The binder covers a patch of a putative bacteriophage protein from Yersinia, where a loop with charged and hydrophobic side chains lies beside a helix bearing aromatics and arginines. The binder is an antibody Fv. Every structure and every effect on binding described here comes from computation, not from experiment.

Target: MFVKPTAGRAVRDPVKGTLLPESGSEVPDNAFWHRRIQDGDVVQFVAKSAQSAFEVLTTESTKL

Starting design: VH: EVQLVESGGGLVQPKGSLKLSCATSGFTFSDSEMHWVRQAPGKDLEWVARILSEENNYATYYAASVKDRITISRDDSQSMLYLEMNSLRSEDTAMYYCVRADYDYFPDEKHFWGQGTTLTVSS VL: EIQMTQTTSSLSASLGDRVTISCRASQDISNDLNWYQQQPDGAVKLLIYYASNLQSGVPSRFSGSGSGTDYSLTITNLEQEDIATYFCQQRKSQPPTFGGGTKLEIK

Predicted structure:
């Protein structure tokens, strides 16, 4: 899942040992990152355009 | 009140082994990332190892200088952190600190150090 | 790995003085720098995180500044309890590394 730091927050990626970039990063879909979302430290983003394109490609493959 | 209390230091022979302990209280240990940091007499502080929480599969990371000789471990049921050290060298003579360093820096850093325990490797 | 340099190994100052302790990184660390106080008995606590943020419970006479490779810790109105060694640490890159420390003595 893709997350970005909430404005005015900084979160360290525990695996990398480095700060999460302000532009965001792909992170594991696990309990640690879900708790960061629940606590308001990060905001999850879904690339709807990329997701829609992926869904279209998947559907076309199935038809084939 | 957060407390971190190291123990198990002492005098050991070269090539010997020792296990350091850190008893913790005053915080939810199972949620924390734990570290060991050491300082040789008259030298800089040196990061040694870290162990992640259960949510991060207890993953472990080591400084290159101690890799393959040191094992960091934890017991969440007892709120204990450990450092097992083998094949000890004179360079391992130091004060060893147990450190809690959480992942959230804002608005507050959850960051605490123990008092330290001394390991002396005899010459 | 990133080297941290504190060129001043010791300072002497009077009670009530203002002192500045410097720390230089071998490359840009983007403010990912902590300051620690180590008491004469060896006890260590965090003073400043992310270059300029005051840790909870630390007196406001402590402040941090700097950017890029050059950082400073400033202590105003020096008190007897400020007799300690002060270390910087970068956490930008693994492994995290510390400066050599600056020992502060009060006359």
């Amino acid at each position: 899942m893709f997350v970005k730091p909430t404005a005015g927050r900084a979160v360290r990626d525990p695996v990398k040992g480095t700060l999460l970039p302000e532009s965001g990063s792909e992170v594991p879909d696990n309990a640690f990152w879900h708790r960061r979302i629940q606590d308001g430290d990060v905001v999850q983003f879904v690339a709807k355009s990329a997701q829609s394109a992926f869904e279209v490609l998947t559907t076309e493959s199935t038809k084939l | 009140e957060v407390q971190l209390v190291e123990s198990g230091g002492g005098l050991v022979q070269p090539k010997g082994s020792l296990k350091l302990s850190c008893a913790t209280s005053g915080f939810t240990f199972s949620d924390s990332e734990m570290h060991w940091v050491r300082q040789a007499p008259g030298k800089d502080l040196e990061w040694v190892a870290r162990i992640l929480s259960e949510e991060n599969n207890y993953a472990t990371y080591y400084a290159a200088s101690v890799k393959d000789r040191i094992t960091i471990s934890r017991d969440d049921s007892q709120s204990m952190l450990y450092l097992e050290m083998n094949s000890l060298r004179s360079e391992d003579t130091a004060m060893y600190y147990c450190v809690r360093a959480d992942y959230d820096y804002f608005p507050d850093e959850k960051h605490f150090w123990g008092q330290g325990t001394t390991l002396t490797v005899s010459s | 790995e990133i080297q941290m340099t504190q060129t001043t190994s010791s300072l002497s100052a009077s009670l009530g003085d203002r002192v500045t302790i410097s720390c230089r990184a071998s490359q840009d660390i983007s403010n990912d720098l902590n300051w620690y106080q180590q008491q004469p008995d060896g006890a260590v606590k965090l003073l400043i995180y992310y270059a300029s943020n005051l840790q909870s419970g630390v007196p406001s006479r402590f402040s941090g500044s700097g950017s890029g490779t050059d950082y400073s810790l400033t202590i105003t109105n020096l008190e007897q309890e400020d007799i300690a060694t002060y270390f910087c640490q970068q956490r930008k890159s693994q492994p995290p590394t510390f400066g050599g420390g600056t020992k502060l003595e009060i006359k």

Heavy and light chain residues carry the prefixes H: and L:, and target residues have none. Numbering is sequential along each chain.

## Design 1: H:Tyr103Ser/L:Arg91Pro

H:Tyr103, in CDR-H3, pairs backbones with Arg12 and leans on Phe32. L:Arg91, in CDR-L3, hydrogen-bonds to Arg12 through its backbone, despite their like charges. The pair is predicted to be very harmful. Both bonds survive, but serine trades Phe32 for Arg12 and Pro14. Lost aromatic packing and a stiffer CDR-L3 may both contribute.

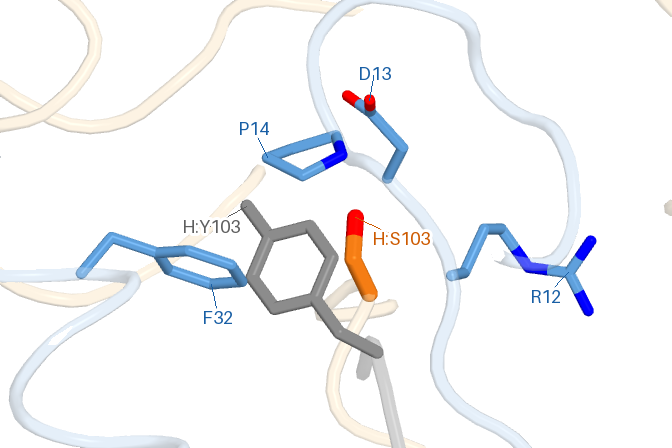
H:Tyr103Ser near Arg12, Pro14 and Phe32, with the old side chain gray, the new one orange and the target blue. Throughout, dashed lines are the polar contacts of just the one model drawn; the text follows the consensus of the predictions, so the two can differ.

## Design 2: H:Tyr103Ser

Here the tyrosine against Arg12 and Phe32 changes alone. This is predicted to be harmful, though less so. Serine keeps the backbone bond but misses Phe32, and H:Tyr105 stops resting on Arg12, suggesting a looser fit in this setting.

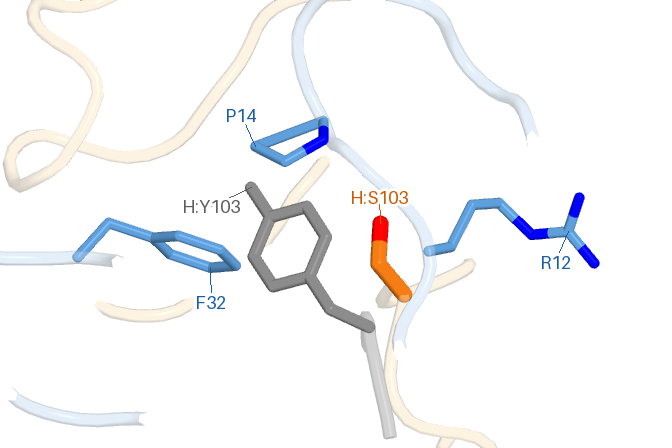
H:Tyr103Ser with Arg12, Pro14 and Phe32.

## Design 3: H:Arg50Leu/L:Asp32Asn

H:Arg50, in CDR-H2, hydrogen-bonds to the backbone of Pro14 and Val15. L:Asp32, in CDR-L1, forms a salt bridge with Arg12 and touches Leu19. The prediction is very harmful, and no reliable pose emerges. Leucine cannot make those bonds and asparagine has no charge, so either loss could be responsible.

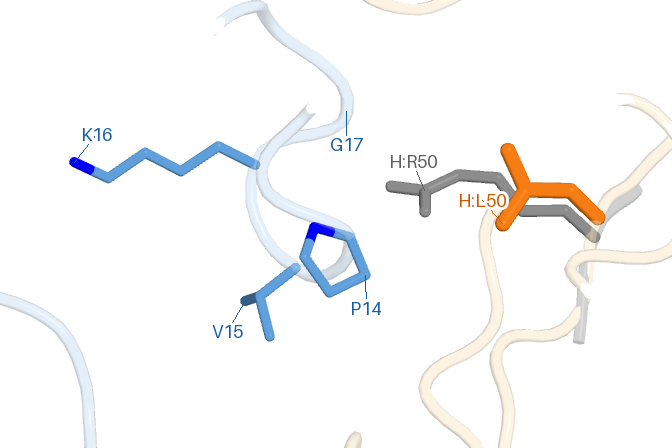
H:Arg50Leu laid onto the starting pose, beside Pro14 and Val15.

## Design 4: L:Tyr50Leu

L:Tyr50, in CDR-L2, rests on Leu19. Swapping it is predicted to be helpful, and this becomes the current lead. Leucine keeps that contact, while H:Tyr105 takes over from H:Phe106 in packing against Ala10. A compact hydrophobic side chain may suit Leu19 better than a ring.

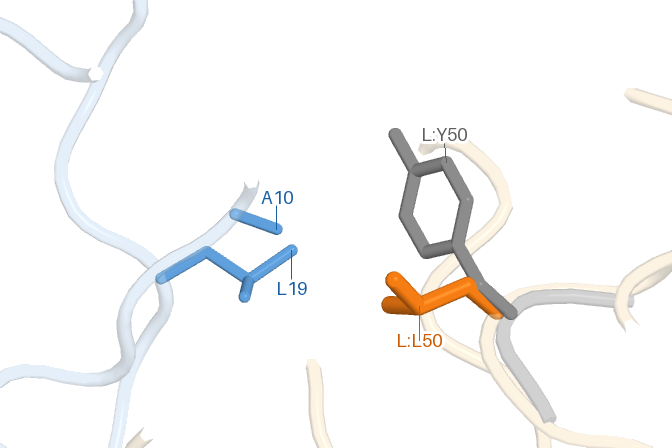
L:Tyr50Leu with Ala10 and Leu19.

## Design 5: H:Tyr103Ser/H:Glu109His

In the current lead, H:Tyr103 bonds to Arg12 and touches Pro14 and Phe32. H:Glu109, further along CDR-H3, has no lasting target contact. Together the edits are predicted to be helpful, and both carry forward. Serine now reaches all of those residues, and H:Asp104 settles against Arg36. Histidine stays off the target. Since serine alone fared worse earlier, its effect probably depends on its surroundings, which now include H:His109 and L:Leu50.

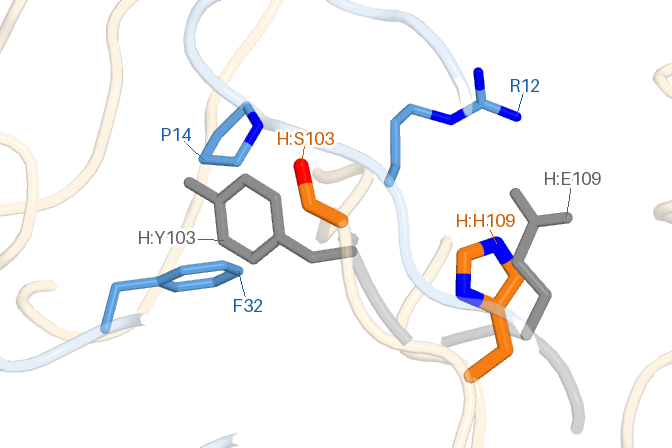
H:Tyr103Ser/H:Glu109His with Arg12, Pro14 and Phe32.

## Design 6: H:Arg50Asn/H:Glu55Tyr

H:Arg50 holds the target loop's backbone, while H:Glu55, also in CDR-H2, lies against Ala31 and Phe32 and pairs with Arg35. Replacing both is predicted to be very harmful, leaving the pose uncertain. Asparagine is probably too short to stand in for arginine, and tyrosine cannot form a salt bridge.

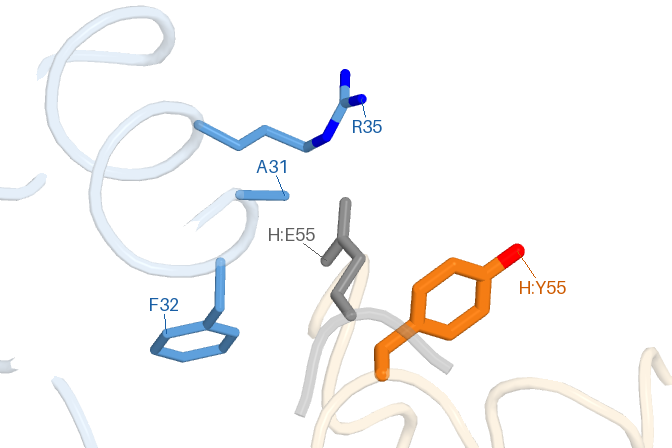
H:Glu55Tyr near Ala31, Phe32 and Arg35.

## Design 7: H:Ser103Thr/L:Arg91Asn

Both old residues touch Arg12 and bond to it through their backbones, and the serine also meets Pro14 and Phe32. The change is predicted to be harmless but brings no gain, so the current lead stays. The bonds persist, while the Phe32 contact and a like-charge pairing disappear, perhaps offsetting each other.

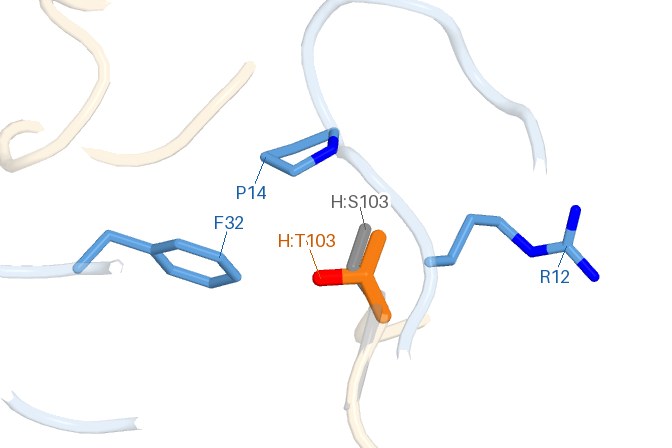
H:Ser103Thr with Arg12, Pro14 and Phe32.

## Design 8: H:Glu55Tyr/H:Tyr105Trp

H:Glu55 pairs with Arg35, and H:Tyr105, in CDR-H3, touches Ala10 and hydrogen-bonds to Arg12. This combination is predicted to be very harmful. The new tyrosine still covers Ala31 and Phe32 but loses the salt bridge. Tryptophan pairs backbones with Ala10 and releases Arg12. Extra bulk apparently cannot replace these polar links.

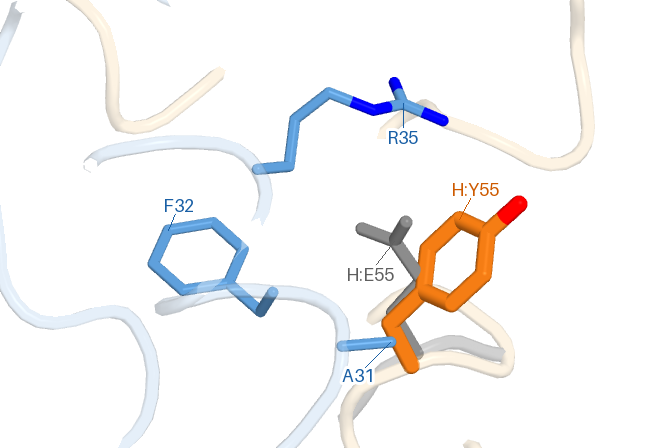
H:Glu55Tyr against Ala31, Phe32 and Arg35.

## Design 9: H:Glu33Arg

H:Glu33, in CDR-H1, only grazes Pro14. Reversing its charge is predicted to be very harmful, with no dependable pose. That faint contact does not explain the result, but a long cation may be unwelcome near Arg12.

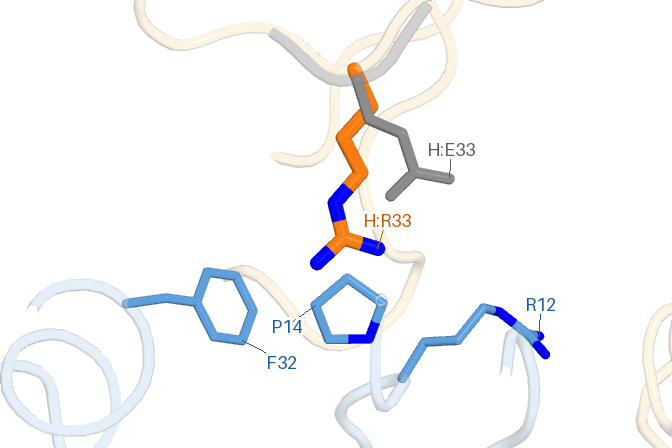
H:Glu33Arg laid onto the current lead's pose, with Arg12, Pro14 and Phe32.

## Design 10: H:Glu55Asp/H:Asn56Phe

H:Glu55 meets Ala31, Phe32 and Arg35, and its neighbor H:Asn56 touches Pro14 and Phe32. These edits are predicted to be helpful, and both join the current lead. Aspartate keeps the salt bridge and adds hydrogen bonds with Asn30 and the Phe32 backbone. Phenylalanine extends the packing to Val15 and Trp33, plausibly filling a hydrophobic hollow between loop and helix. Neither edit can take the credit alone.

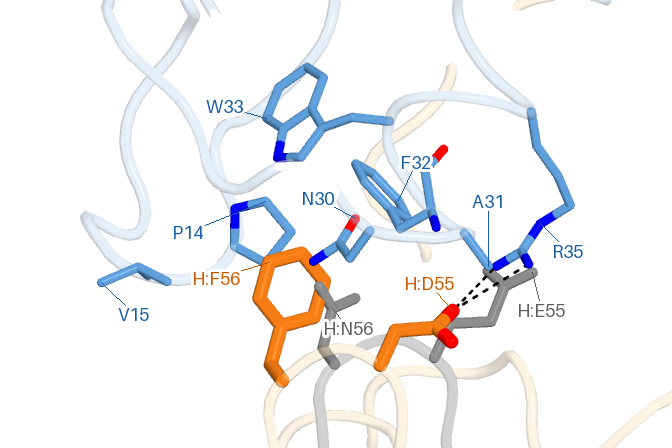
H:Glu55Asp/H:Asn56Phe among Pro14, Val15, Asn30, Phe32, Trp33 and Arg35.

## Design 11: H:Asp104Trp/H:Phe106Gln

In CDR-H3, H:Asp104 pairs with Arg36 but sits near the like-charged Asp41, and H:Phe106 rests on Arg9. The predicted effect is neutral, and the edits are not kept. Tryptophan lies against Phe32 and Arg36, and glutamine still reaches Arg9. New packing and less repulsion may balance the lost salt bridge.

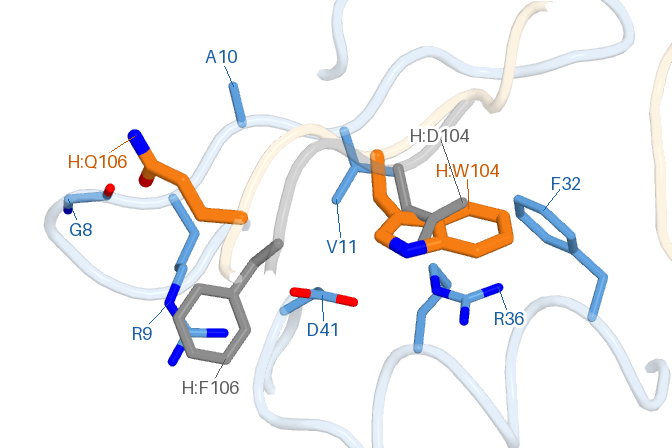
H:Asp104Trp/H:Phe106Gln with Arg9, Phe32, Arg36 and Asp41.

## Design 12: H:Asp55Glu/H:Ser103Tyr

H:Asp55 grips the helix around Arg35, and H:Ser103 bonds to Arg12 and touches Phe32. Restoring the starting residues is predicted to be harmful. Glutamate matches aspartate's contacts, but tyrosine loses the Arg12 bonds and Phe32. Elsewhere, H:Asp31 lets go of Arg35 and H:Tyr61 of Val15. The large ring may no longer fit the remodeled interface, though it is not tested separately.

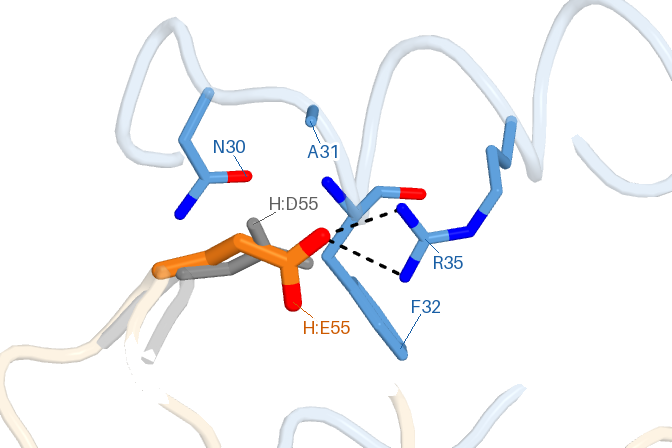
H:Asp55Glu with Asn30, Ala31, Phe32 and Arg35.

## Design 13: H:Asp55Thr/H:Tyr105Arg

H:Asp55 pairs with Arg35, while H:Tyr105 meets Ala10 and Arg12. The result is predicted to be very harmful. Threonine retains only Phe32, the new arginine lands by Arg35 and Arg36, and H:Ser103 loses its backbone pairing with Arg12. Removing an acid and adding a base probably both sit badly among so many arginines.

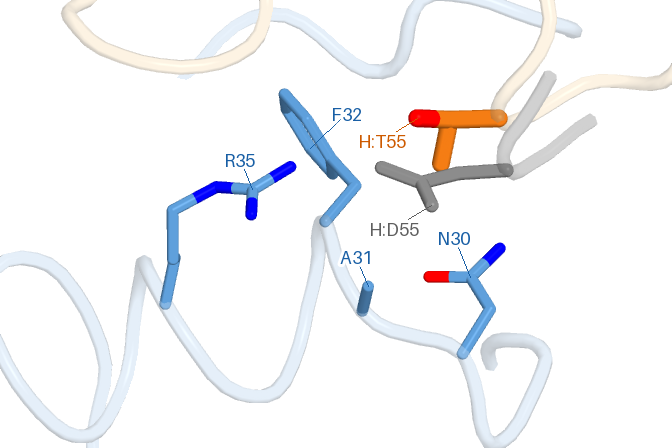
H:Asp55Thr with Asn30, Ala31, Phe32 and Arg35.

## Design 14: H:Leu52Pro/H:Phe56Tyr

Both CDR-H2 residues cover Pro14 and Val15, with H:Phe56 also reaching Phe32 and Trp33. Here the prediction is very harmful. Proline loses Val15, and tyrosine hydrogen-bonds to Trp33 instead of packing against it. Proline may distort the loop, or the hydroxyl may suit this greasy spot poorly.

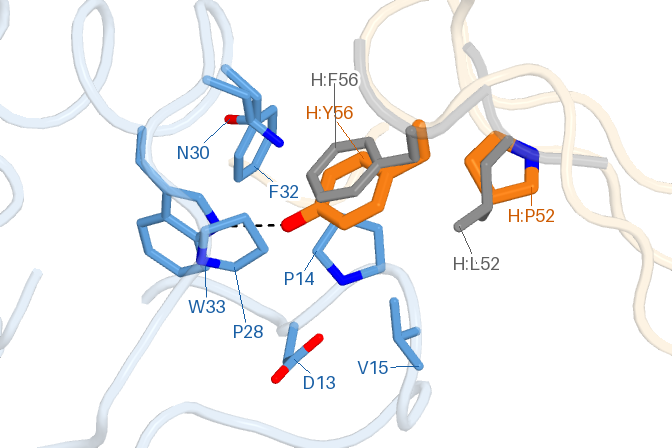
H:Leu52Pro/H:Phe56Tyr near Pro14, Val15, Phe32 and Trp33.

## Design 15: L:Asp32Arg

L:Asp32 pairs with Arg12 and touches Leu19. This single edit is predicted to be very harmful. Leu19 stays in contact, but Arg12 now pairs with H:Glu33, close to H:Arg50, and loses its backbone pairing with H:Ser103. The aspartate likely holds Arg12 where the rest of the interface needs it.

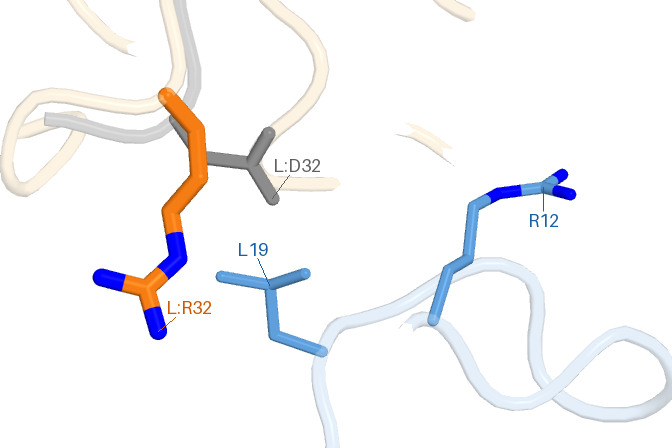
L:Asp32Arg with Arg12 and Leu19.

## Design 16: H:Arg50Tyr/L:Leu50Met

H:Arg50 bonds to the backbone of Pro14 and Val15, and L:Leu50 touches Leu19. Changing them is predicted to be very harmful. Methionine keeps Leu19, but tyrosine merely brushes the loop, and L:Gln94 loses its bond to Gly17. The missing arginine is the likelier cause, since every design that replaces it fares badly, although always alongside another edit.

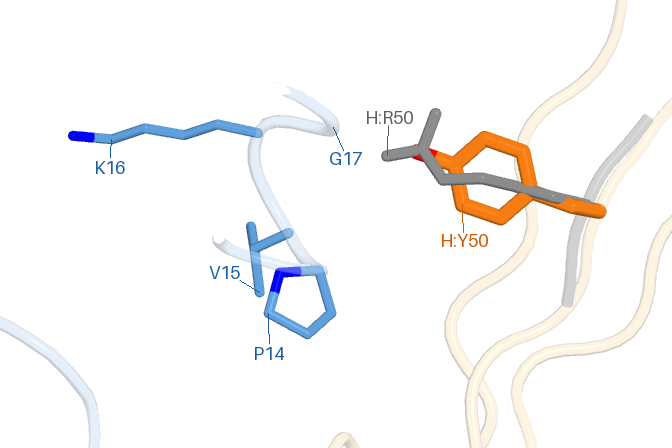
H:Arg50Tyr beside Pro14, Val15 and Gly17.

## What this target wants

Design 10 is the best overall and is predicted to bind far better than the start. It carries H:Glu55Asp/H:Asn56Phe/H:Tyr103Ser/H:Glu109His/L:Tyr50Leu.

Final design: VH: EVQLVESGGGLVQPKGSLKLSCATSGFTFSDSEMHWVRQAPGKDLEWVARILSEDFNYATYYAASVKDRITISRDDSQSMLYLEMNSLRSEDTAMYYCVRADSDYFPDHKHFWGQGTTLTVSS VL: EIQMTQTTSSLSASLGDRVTISCRASQDISNDLNWYQQQPDGAVKLLIYLASNLQSGVPSRFSGSGSGTDYSLTITNLEQEDIATYFCQQRKSQPPTFGGGTKLEIK

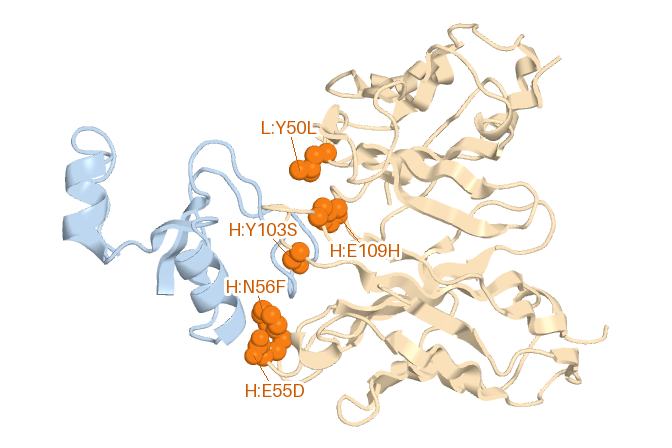
The final complex, with the target pale blue, the binder pale orange and the changed side chains as orange spheres.

The predictions favor acids facing the target's arginines: L:Asp32 at Arg12, and an acid at H:55 joining H:Asp31 at Arg35. They favor H:Arg50 to hydrogen-bond with the loop backbone and H:Tyr105 to bond with Arg12. Hydrophobic side chains suit the rest, with H:Leu52 on Pro14 and Val15, H:Phe56 reaching across to Phe32 and Trp33, and L:Leu50 on Leu19.

At H:103, the preference is for a small residue that pairs backbones with Arg12, but only in the later setting with H:His109 and L:Leu50. H:104, H:106 and L:91 appear more tolerant. The predictions argue against arginine at H:33 or L:32 and, less certainly because the edits came in pairs, against removing H:Arg50, neutralizing H:55, replacing H:Tyr105, or putting proline at H:52 or L:91.